# Shaping a nanobody against a BACON domain protein

How does a binder grip a surface made largely of small polar side chains? This site on a BACON domain-containing protein from Weeksellaceae offers strands rich in serine and threonine, a loop with a glutamate beside a proline, and a few hydrophobic groups. Polar atoms that give up water need new partners, while nonpolar ones need a close fit.

Target sequence: MNFTLPLIASIAILSVFSSCKEREEDPNESLSVAFTVQATPGVKIKSVVTQVGTVQSTKFNVPGTTWSSEPQIVNTSQGAVHLASTAEGTGADSRLIVRIFVNGEQKAVDTANGINLMAKTVVDFNK

Starting nanobody: DVQLQASGGGSVQAGGSLRLSCVASQNIFNFNAMGWYRQVPGSQRERVALIILAFTDYAGSVEGRFTISRDNAKNSIYLQMNNLKPEDSAVYYCRAVGKHDYWGQGTQVTVSS

Predicted complex (target, then binder):
């Protein structure tokens, strides 16, 4: 025997749309971007590759254990910014850290450990 | 609009010290990066020091002698320059990069041998 459930309530479909027009994100926003690479003592930074939209820049054999790009203004219409680095460590505790900063905040980071170091990260403006 | 005012330049003998200051007219908390640059007549400006939060980076020629620092309460960055050399003589400019790119007026540093 199947029991029929009673219809309990009419749901008013009317939602309150006094919320506004949802504000679409401005597709042409200018942001400050900086790329940084940092390594533990003795690490040799072999390459740093940055990409802003379709424009790529490569530095080889970076002296020391720190590197930073010139800070630059980037338009979000370019889609994404990428950072990759390779390095040679001295042992298992050697570390390579890559970071992307946007408007004063760290937005992306990656860390590699060991002798054969590779780290990469991205900020995608469409998310 | 943000104004940056650099000061603290002057003349000093080699081996001496100077401290540069750069004061912003608005809150510097929101800048992504701040730094010091220098220019010798006939050359492009070169970056001397960069600060992004706690990250600092220096030109190789000044590493170990110069220190960049930031004081958010005073809307300022500083450049402590120790063991100055004649080749450090230049006009020094501060820079702040956020949603826009801002440059201060220069301050002259002259190091005599």
């Amino acid at each position: 025997m199947n029991f029929t459930l009673p219809l309990i309530a009419s749901i008013a479909i009317l939602s309150v749309f006094s919320s506004c027009k949802e504000r679409e994100e401005d597709p042409n926003e200018s942001l400050s971007v900086a790329f940084t690479v940092q390594a533990t003592p003795g690490v040799k930074i072999k390459s740093v590759v940055t990409q802003v939209g379709t424009v790529q820049s490569t530095k080889f054999n970076v002296p020391g254990t720190t590197w930073s790009s010139e800070p630059q203004i980037v338009n979000t219409s370019q889609g994404a910014v990428h950072l990759a680095s390779t390095a040679e460590g001295t042992g298992a505790d050697s570390r390579l850290i890559v970071r992307i900063f946007v408007n004063g905040e760290q937005k992306a980071v990656d860390t590699a450990n060991g002798i054969n170091l590779m780290a990469k990260t991205v900020v995608d403006f469409n998310k | 609009d943000v104004q940056l005012q650099a000061s603290g330049g002057g003349s000093v003998q080699a081996g001496g010290s100077l401290r540069l200051s750069c004061v912003a007219s608005q809150n510097i908390f929101n800048f992504n990066a701040m730094g010091w640059y220098r220019q010798v007549p006939g050359s492009q400006r070169e970056r001397v020091a960069l600060i992004i939060l706690a990250f600092t980076d220096y030109a190789g020629s000044v590493e170990g002698r110069f220190t960049i620092s930031r004081d958010n309460a005073k809307n300022s960055i500083y450049l402590q320059m120790n063991n100055l050399k004649p080749e450090d003589s230049a006009v020094y400019y501060c820079r702040a990069v956020g949603k826009h790119d801002y440059w201060g007026q220069g301050t002259q540093v002259t190091v005599s041998s």

All structures here are computed, and every reported effect on binding comes from calculation rather than experiment. Residues are numbered sequentially along each chain, not by an antibody scheme. Each step mutates the nanobody and is compared with the parent, the best design so far.

## CDR3 and CDR2

### Step 1. What does V97→S/G98→S do in CDR3?

Prediction: The modelled interaction gets much weaker. In the parent, V97 rests on target P71, and G98 forms a backbone-to-backbone hydrogen bond with target S32. The variant has no reliable pose. Serine may cover the proline poorly or restrict the backbone at 98, but the two effects cannot be separated.

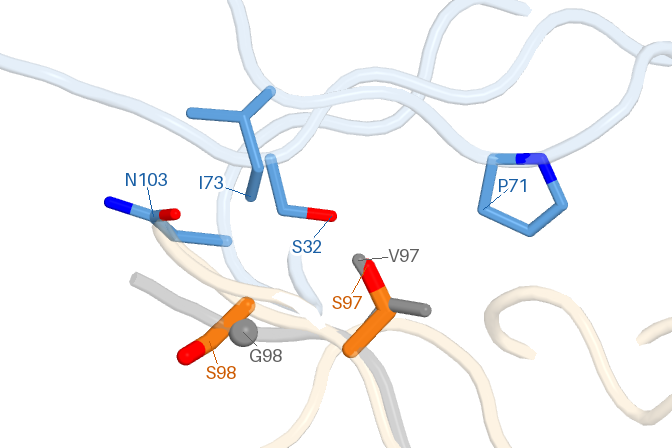
V97→S/G98→S overlaid on the parent's pose near target S32, P71, I73 and N103, with old side chains gray, new ones orange and target residues blue. The close-ups each come from a single predicted structure, whose polar contacts are dashed; a bond that most other predictions lack is treated as absent in the text.

### Step 2. Does L53→I in CDR2 make a difference?

Prediction: It weakens the modelled interaction. L53 lies against target F101, whereas the isoleucine variant cannot be placed with confidence. The two residues are the same size, so the cause may be isoleucine's branch next to the backbone, which limits the shapes a loop can take.

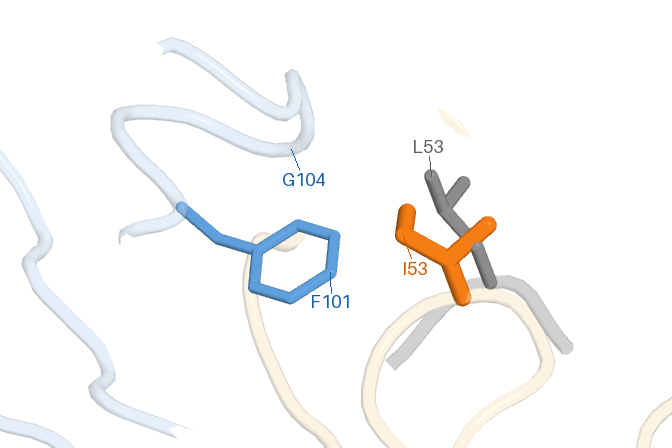
L53→I beside target F101 and G104.

### Step 3. What follows from R95→F in CDR3?

Prediction: A much weaker modelled interaction. R95 forms a salt bridge with target E70, which also meets the nanobody's framework residues Y37 and R47. Phenylalanine offers the carboxylate neither charge nor hydrogen bonds, a likely reason that no dependable pose emerges. The starting design remains the parent.

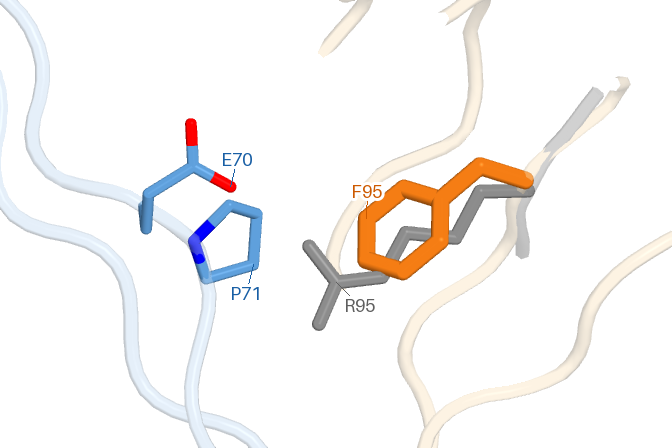
R95→F overlaid on the parent's pose near target E70 and P71.

## Contacts across the CDRs

### Step 4. How does F31→Q/L53→G, in CDR1 and CDR2, fare?

Prediction: The modelled interaction gets stronger, and this variant becomes the parent. F31 only grazes target G104, and L53 leans on target F101. Neither replacement keeps a steady contact, but the nanobody's I52 now reaches G104. Shedding bulk may let the loops settle differently, though neither mutation can take the credit alone. The leucine contact that step 2 puts in question is evidently dispensable here.

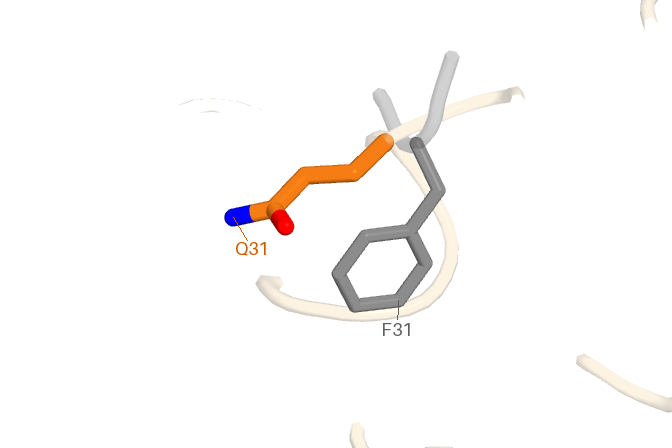
F31→Q, with no target residue near enough to be drawn.

### Step 5. And F55→N/H100→W, in CDR2 and CDR3?

Prediction: Here the modelled interaction becomes far weaker. F55 covers target T36, T66 and S68, while N55 merely brushes target T36, Q38, R99 and F101. H100 skims target I73, and W100 finds no steady partner. The nanobody also loses an R47 hydrogen bond to target S68 and the I52 contact with G104. Losing the broad ring at 55 is a plausible cause, although tryptophan may contribute.

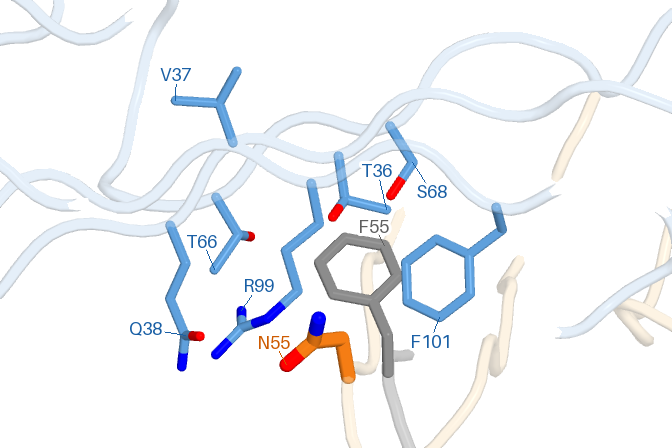
F55→N among target T36, Q38, T66, S68, R99 and F101.

### Step 6. What comes of N32→A/H100→G, in CDR1 and CDR3?

Prediction: The pair strengthens the modelled interaction and is carried forward in the new parent. The nanobody's N32, hydrogen-bonded to the target in the starting design, by now only skirts target N103 and G104, as does A32. G100 drops the histidine's faint touch on target I73. These contacts do not explain the gain, though trimming underused polar groups might lower the cost of displacing water.

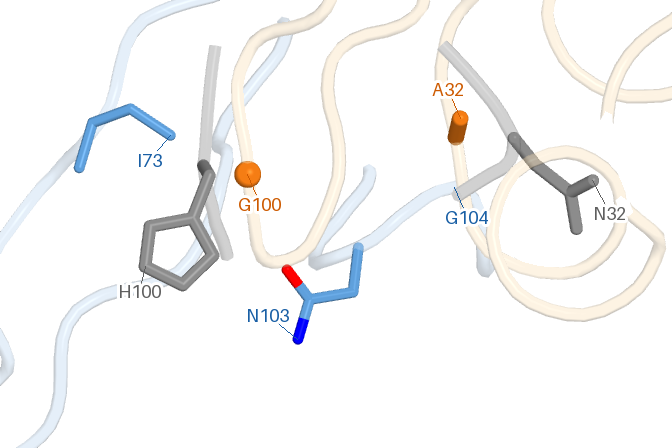
N32→A/H100→G near target I73, N103 and G104.

## CDR3 and the surface around target E70 and P71

### Step 7. How does R95→F behave in this parent?

Prediction: Once again the modelled interaction is much weaker. R95 still pairs with target E70, and the phenylalanine variant has no trustworthy pose. The mutations adopted elsewhere do not appear to reduce the need for this salt bridge.

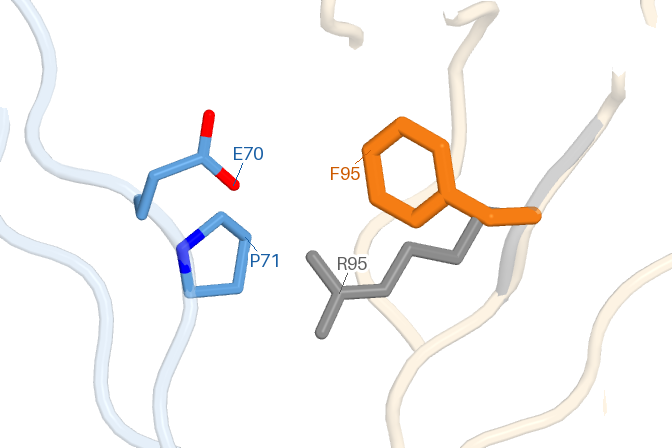
R95→F overlaid on the parent's pose beside target E70 and P71.

### Step 8. What about R95→V/K99→L in CDR3?

Prediction: The modelled interaction weakens sharply. Two positive charges go: R95, which pairs with target E70, and K99, which scarcely reaches target N103. No reliable pose results. The earlier mutations at 95 make the lost salt bridge the likelier cause, but K99→L is not tested alone.

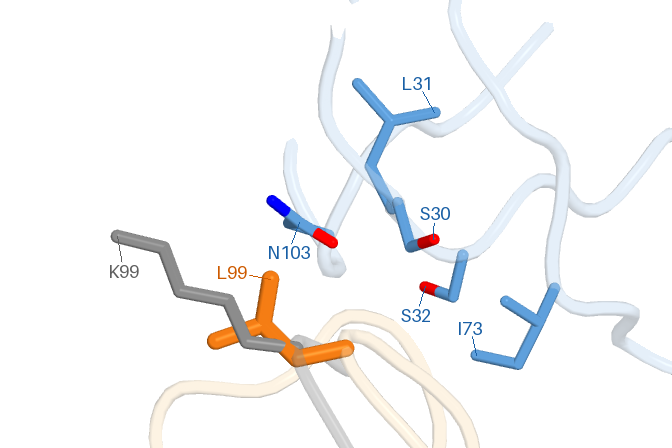
K99→L overlaid on the parent's pose near target S30, L31, S32, I73 and N103.

### Step 9. Where does A33→S/G98→E, in CDR1 and CDR3, lead?

Prediction: To a weaker modelled interaction. S33 sits on target P71 just as alanine does. E98, however, trades glycine's backbone hydrogen bond with target S32 for glancing contacts with target L31, S32, I73 and N103. The nanobody's V97 gains target I73, while F55 loses T66 and D57 loses W67. Glycine may allow a closer backbone approach, though this pair cannot establish that.

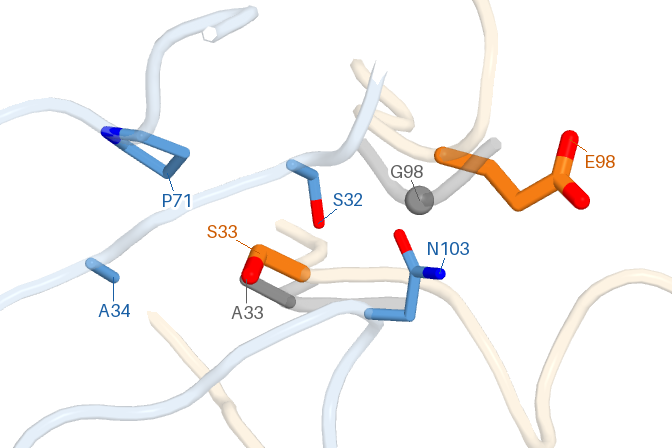
A33→S/G98→E near target S32, A34, P71 and N103.

### Step 10. What is the effect of R95→W?

Prediction: The modelled interaction gets far weaker. The salt bridge to target E70 is removed, and the complex has no convincing pose. Tryptophan is large and can donate a hydrogen bond, so neither size nor a neutral donor seems to substitute for arginine's charged, flexible side chain.

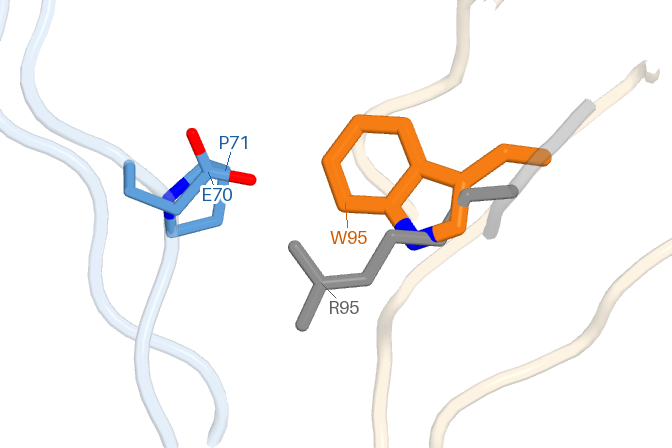
R95→W beside target E70 and P71.

## CDR2 and the target's strands

### Step 11. What happens with F55→Y/D57→Y in CDR2?

Prediction: Together they make the modelled interaction much weaker. In the parent, F55 spans target T36, Q38, T66 and S68, and D57 hydrogen-bonds to T66 and S68. Y55 moves over to target R99 and F101. Y57 touches S68 and bonds to T36, but the aspartate's bonds are gone, as is one from the nanobody's R47 to S68. The two rings may be competing for the same patch.

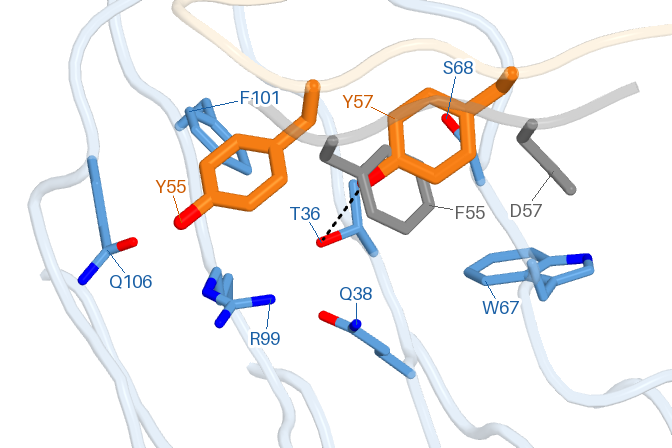
F55→Y/D57→Y among target T36, Q38, W67, S68, R99 and F101.

### Step 12. How does the nanobody respond to I52→G in CDR2?

Prediction: Its modelled interaction weakens greatly. I52 fits against target F101 and G104, and with glycine there no pose is dependable. Removing the side chain probably leaves a hydrophobic gap and loosens the loop, especially as position 53 is already glycine.

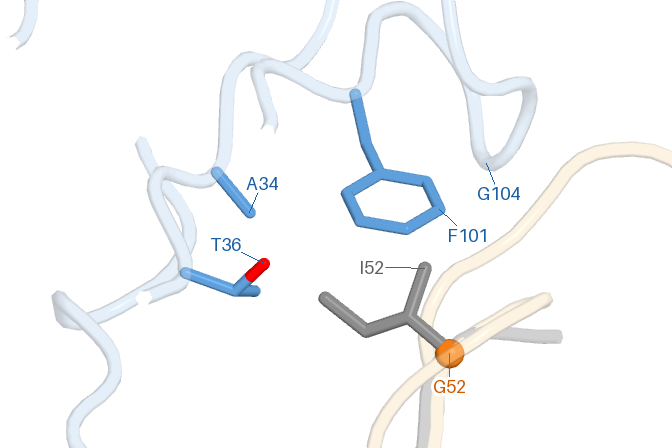
I52→G overlaid on the parent's pose near target A34, T36, F101 and G104.

### Step 13. What does F55→L do on its own?

Prediction: It leaves the modelled interaction far weaker. Leucine keeps target T36 but exchanges Q38, T66 and S68 for target R99 and F101, and the nanobody's I52 loses G104. Hydrophobicity alone seems insufficient: a flat ring probably covers these strands better than a branched chain.

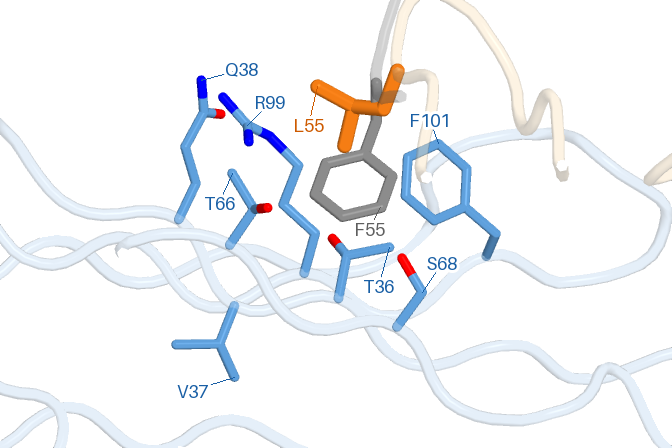
F55→L among target T36, Q38, T66, S68, R99 and F101.

### Step 14. How does A33→V/D57→Y, in CDR1 and CDR2, compare?

Prediction: The modelled interaction stays about the same, and the parent is retained. V33 keeps alanine's contact with target P71. Y57 lies against target W67 and S68 without the aspartate's hydrogen bonds. Elsewhere, R47 adds packing on target E70 but loses a bond to S68, I52 swaps G104 for A34, and F55 swaps T66 for F101. The gains and losses may cancel.

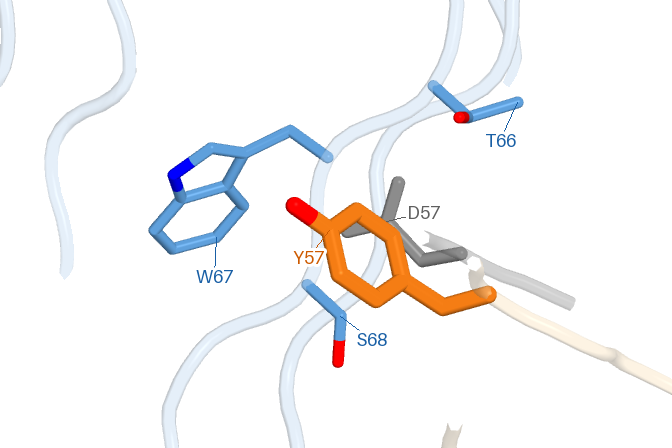
D57→Y beside target T66, W67 and S68.

### Step 15. What results from I52→V/R95→N, in CDR2 and CDR3?

Prediction: The modelled interaction gets much weaker. The parent's contacts from I52 to target F101 and G104, and from R95 to target E70, vanish as the nanobody adopts a different pose. There V52 touches target H82 and makes a backbone hydrogen bond to Q56, while N95 bonds to target K120. Losing the salt bridge probably helps release the original pose, leaving valine's own effect unknown.

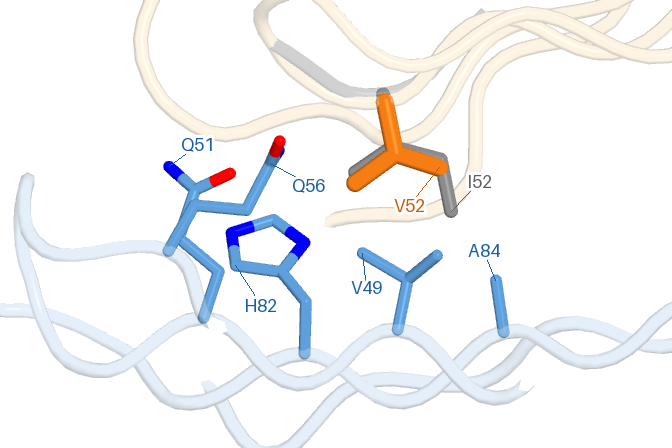
I52→V with the parent laid onto the variant's pose, near target V49, Q51, Q56, H82 and A84.

## The surfaces around target P71 and S68

### Step 16. What does A33→V/V97→I bring to CDR1 and CDR3?

Prediction: A far weaker modelled interaction. Both positions still meet target P71. I97 keeps the backbone hydrogen bond that V97 makes to target S32 in this parent, and its packing shifts from S32 to Q72 and I73. Meanwhile I52 loses target G104 and D57 loses W67. These modest changes hardly explain so large a drop, but enlarging both residues may crowd the proline.

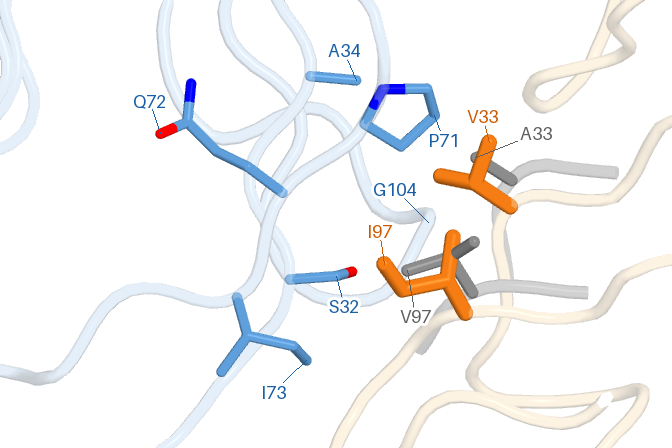
A33→V/V97→I around target S32, A34, P71, Q72 and I73.

### Step 17. What does F55→Y do by itself?

Prediction: The modelled interaction gets stronger, making this the new parent. Y55 keeps target T36, Q38 and S68, exchanges T66 for F101, and adds a hydrogen bond to S68. V97 also gains target Q72 and I73, although R47 loses a bond to S68 and D57 leaves W67. A ring with a polar tip seems to suit this hydroxyl-rich patch. The loss in step 11 thus appears to depend on combining it with D57→Y.

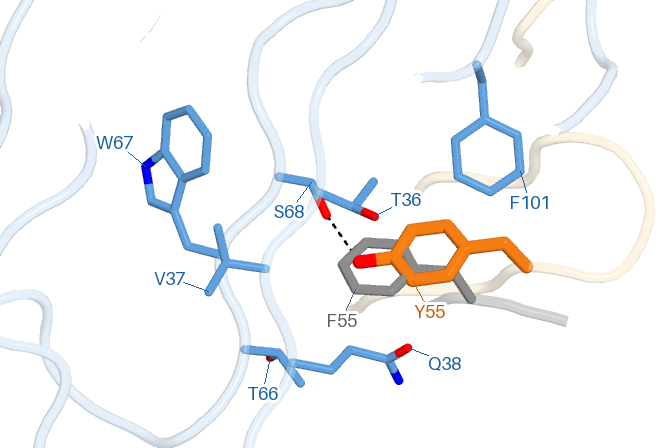
F55→Y among target T36, Q38, T66, S68 and F101.

### Step 18. And what of V97→Y/G98→Y in CDR3?

Prediction: The modelled interaction becomes much weaker. Y97 retains valine's contacts with target P71, Q72 and I73 and its backbone bond to S32, even adding a hydrogen bond to E70. Y98 loses glycine's light contacts with target L31, S32 and I73, and the nanobody's Q31 leaves target N103. Two large rings may strain the loop more than an extra bond can repay.

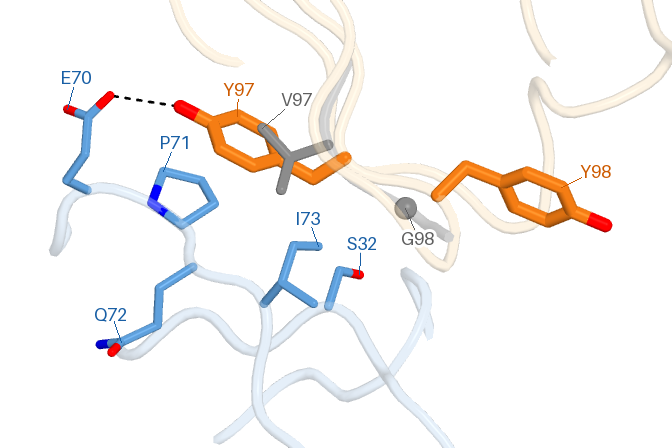
V97→Y/G98→Y near target S32, E70, P71, Q72 and I73.

## What the target asks of a binder

The best design is the one from step 17, carrying F31→Q/N32→A/L53→G/F55→Y/H100→G. Its modelled interaction is much stronger than that of the starting nanobody, and its interface is predicted with confidence.

Final nanobody: DVQLQASGGGSVQAGGSLRLSCVASQNIFNQAAMGWYRQVPGSQRERVALIIGAYTDYAGSVEGRFTISRDNAKNSIYLQMNNLKPEDSAVYYCRAVGKGDYWGQGTQVTVSS

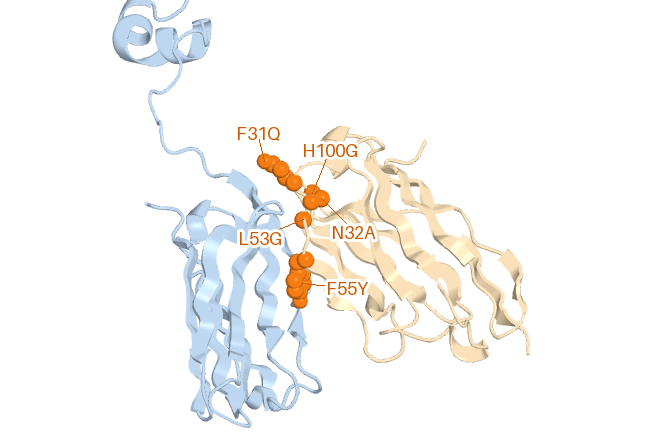
The final complex, with the target pale blue, the nanobody pale orange and the side chains that differ from the start as orange spheres.

The predictions favor a positive, hydrogen-bonding cradle for target E70, built from the nanobody's R95, R47 and Y37. Every variant lacking R95 has a much weaker modelled interaction, though the two framework residues go untested.

On the target's strands, they favor an aromatic ring at nanobody position 55, preferably tyrosine, with D57 hydrogen-bonding to target T66 and S68. Hydrophobic I52 covers target F101 and G104. Around target P71, they favor the compact nonpolar set of A33, L50 and V97, followed by glycine at 98, although the evidence at 33, 97 and 98 comes from paired mutations and L50 is never varied. At the edges, also on paired evidence, they favor glutamine at 31 and small residues at 32, 53 and 100.

The changes to avoid in these models are a neutral residue at 95, glycine at 52, isoleucine at 53, a nonaromatic residue at 55, tyrosines at both 55 and 57, and added bulk at 97 together with 33 or 98.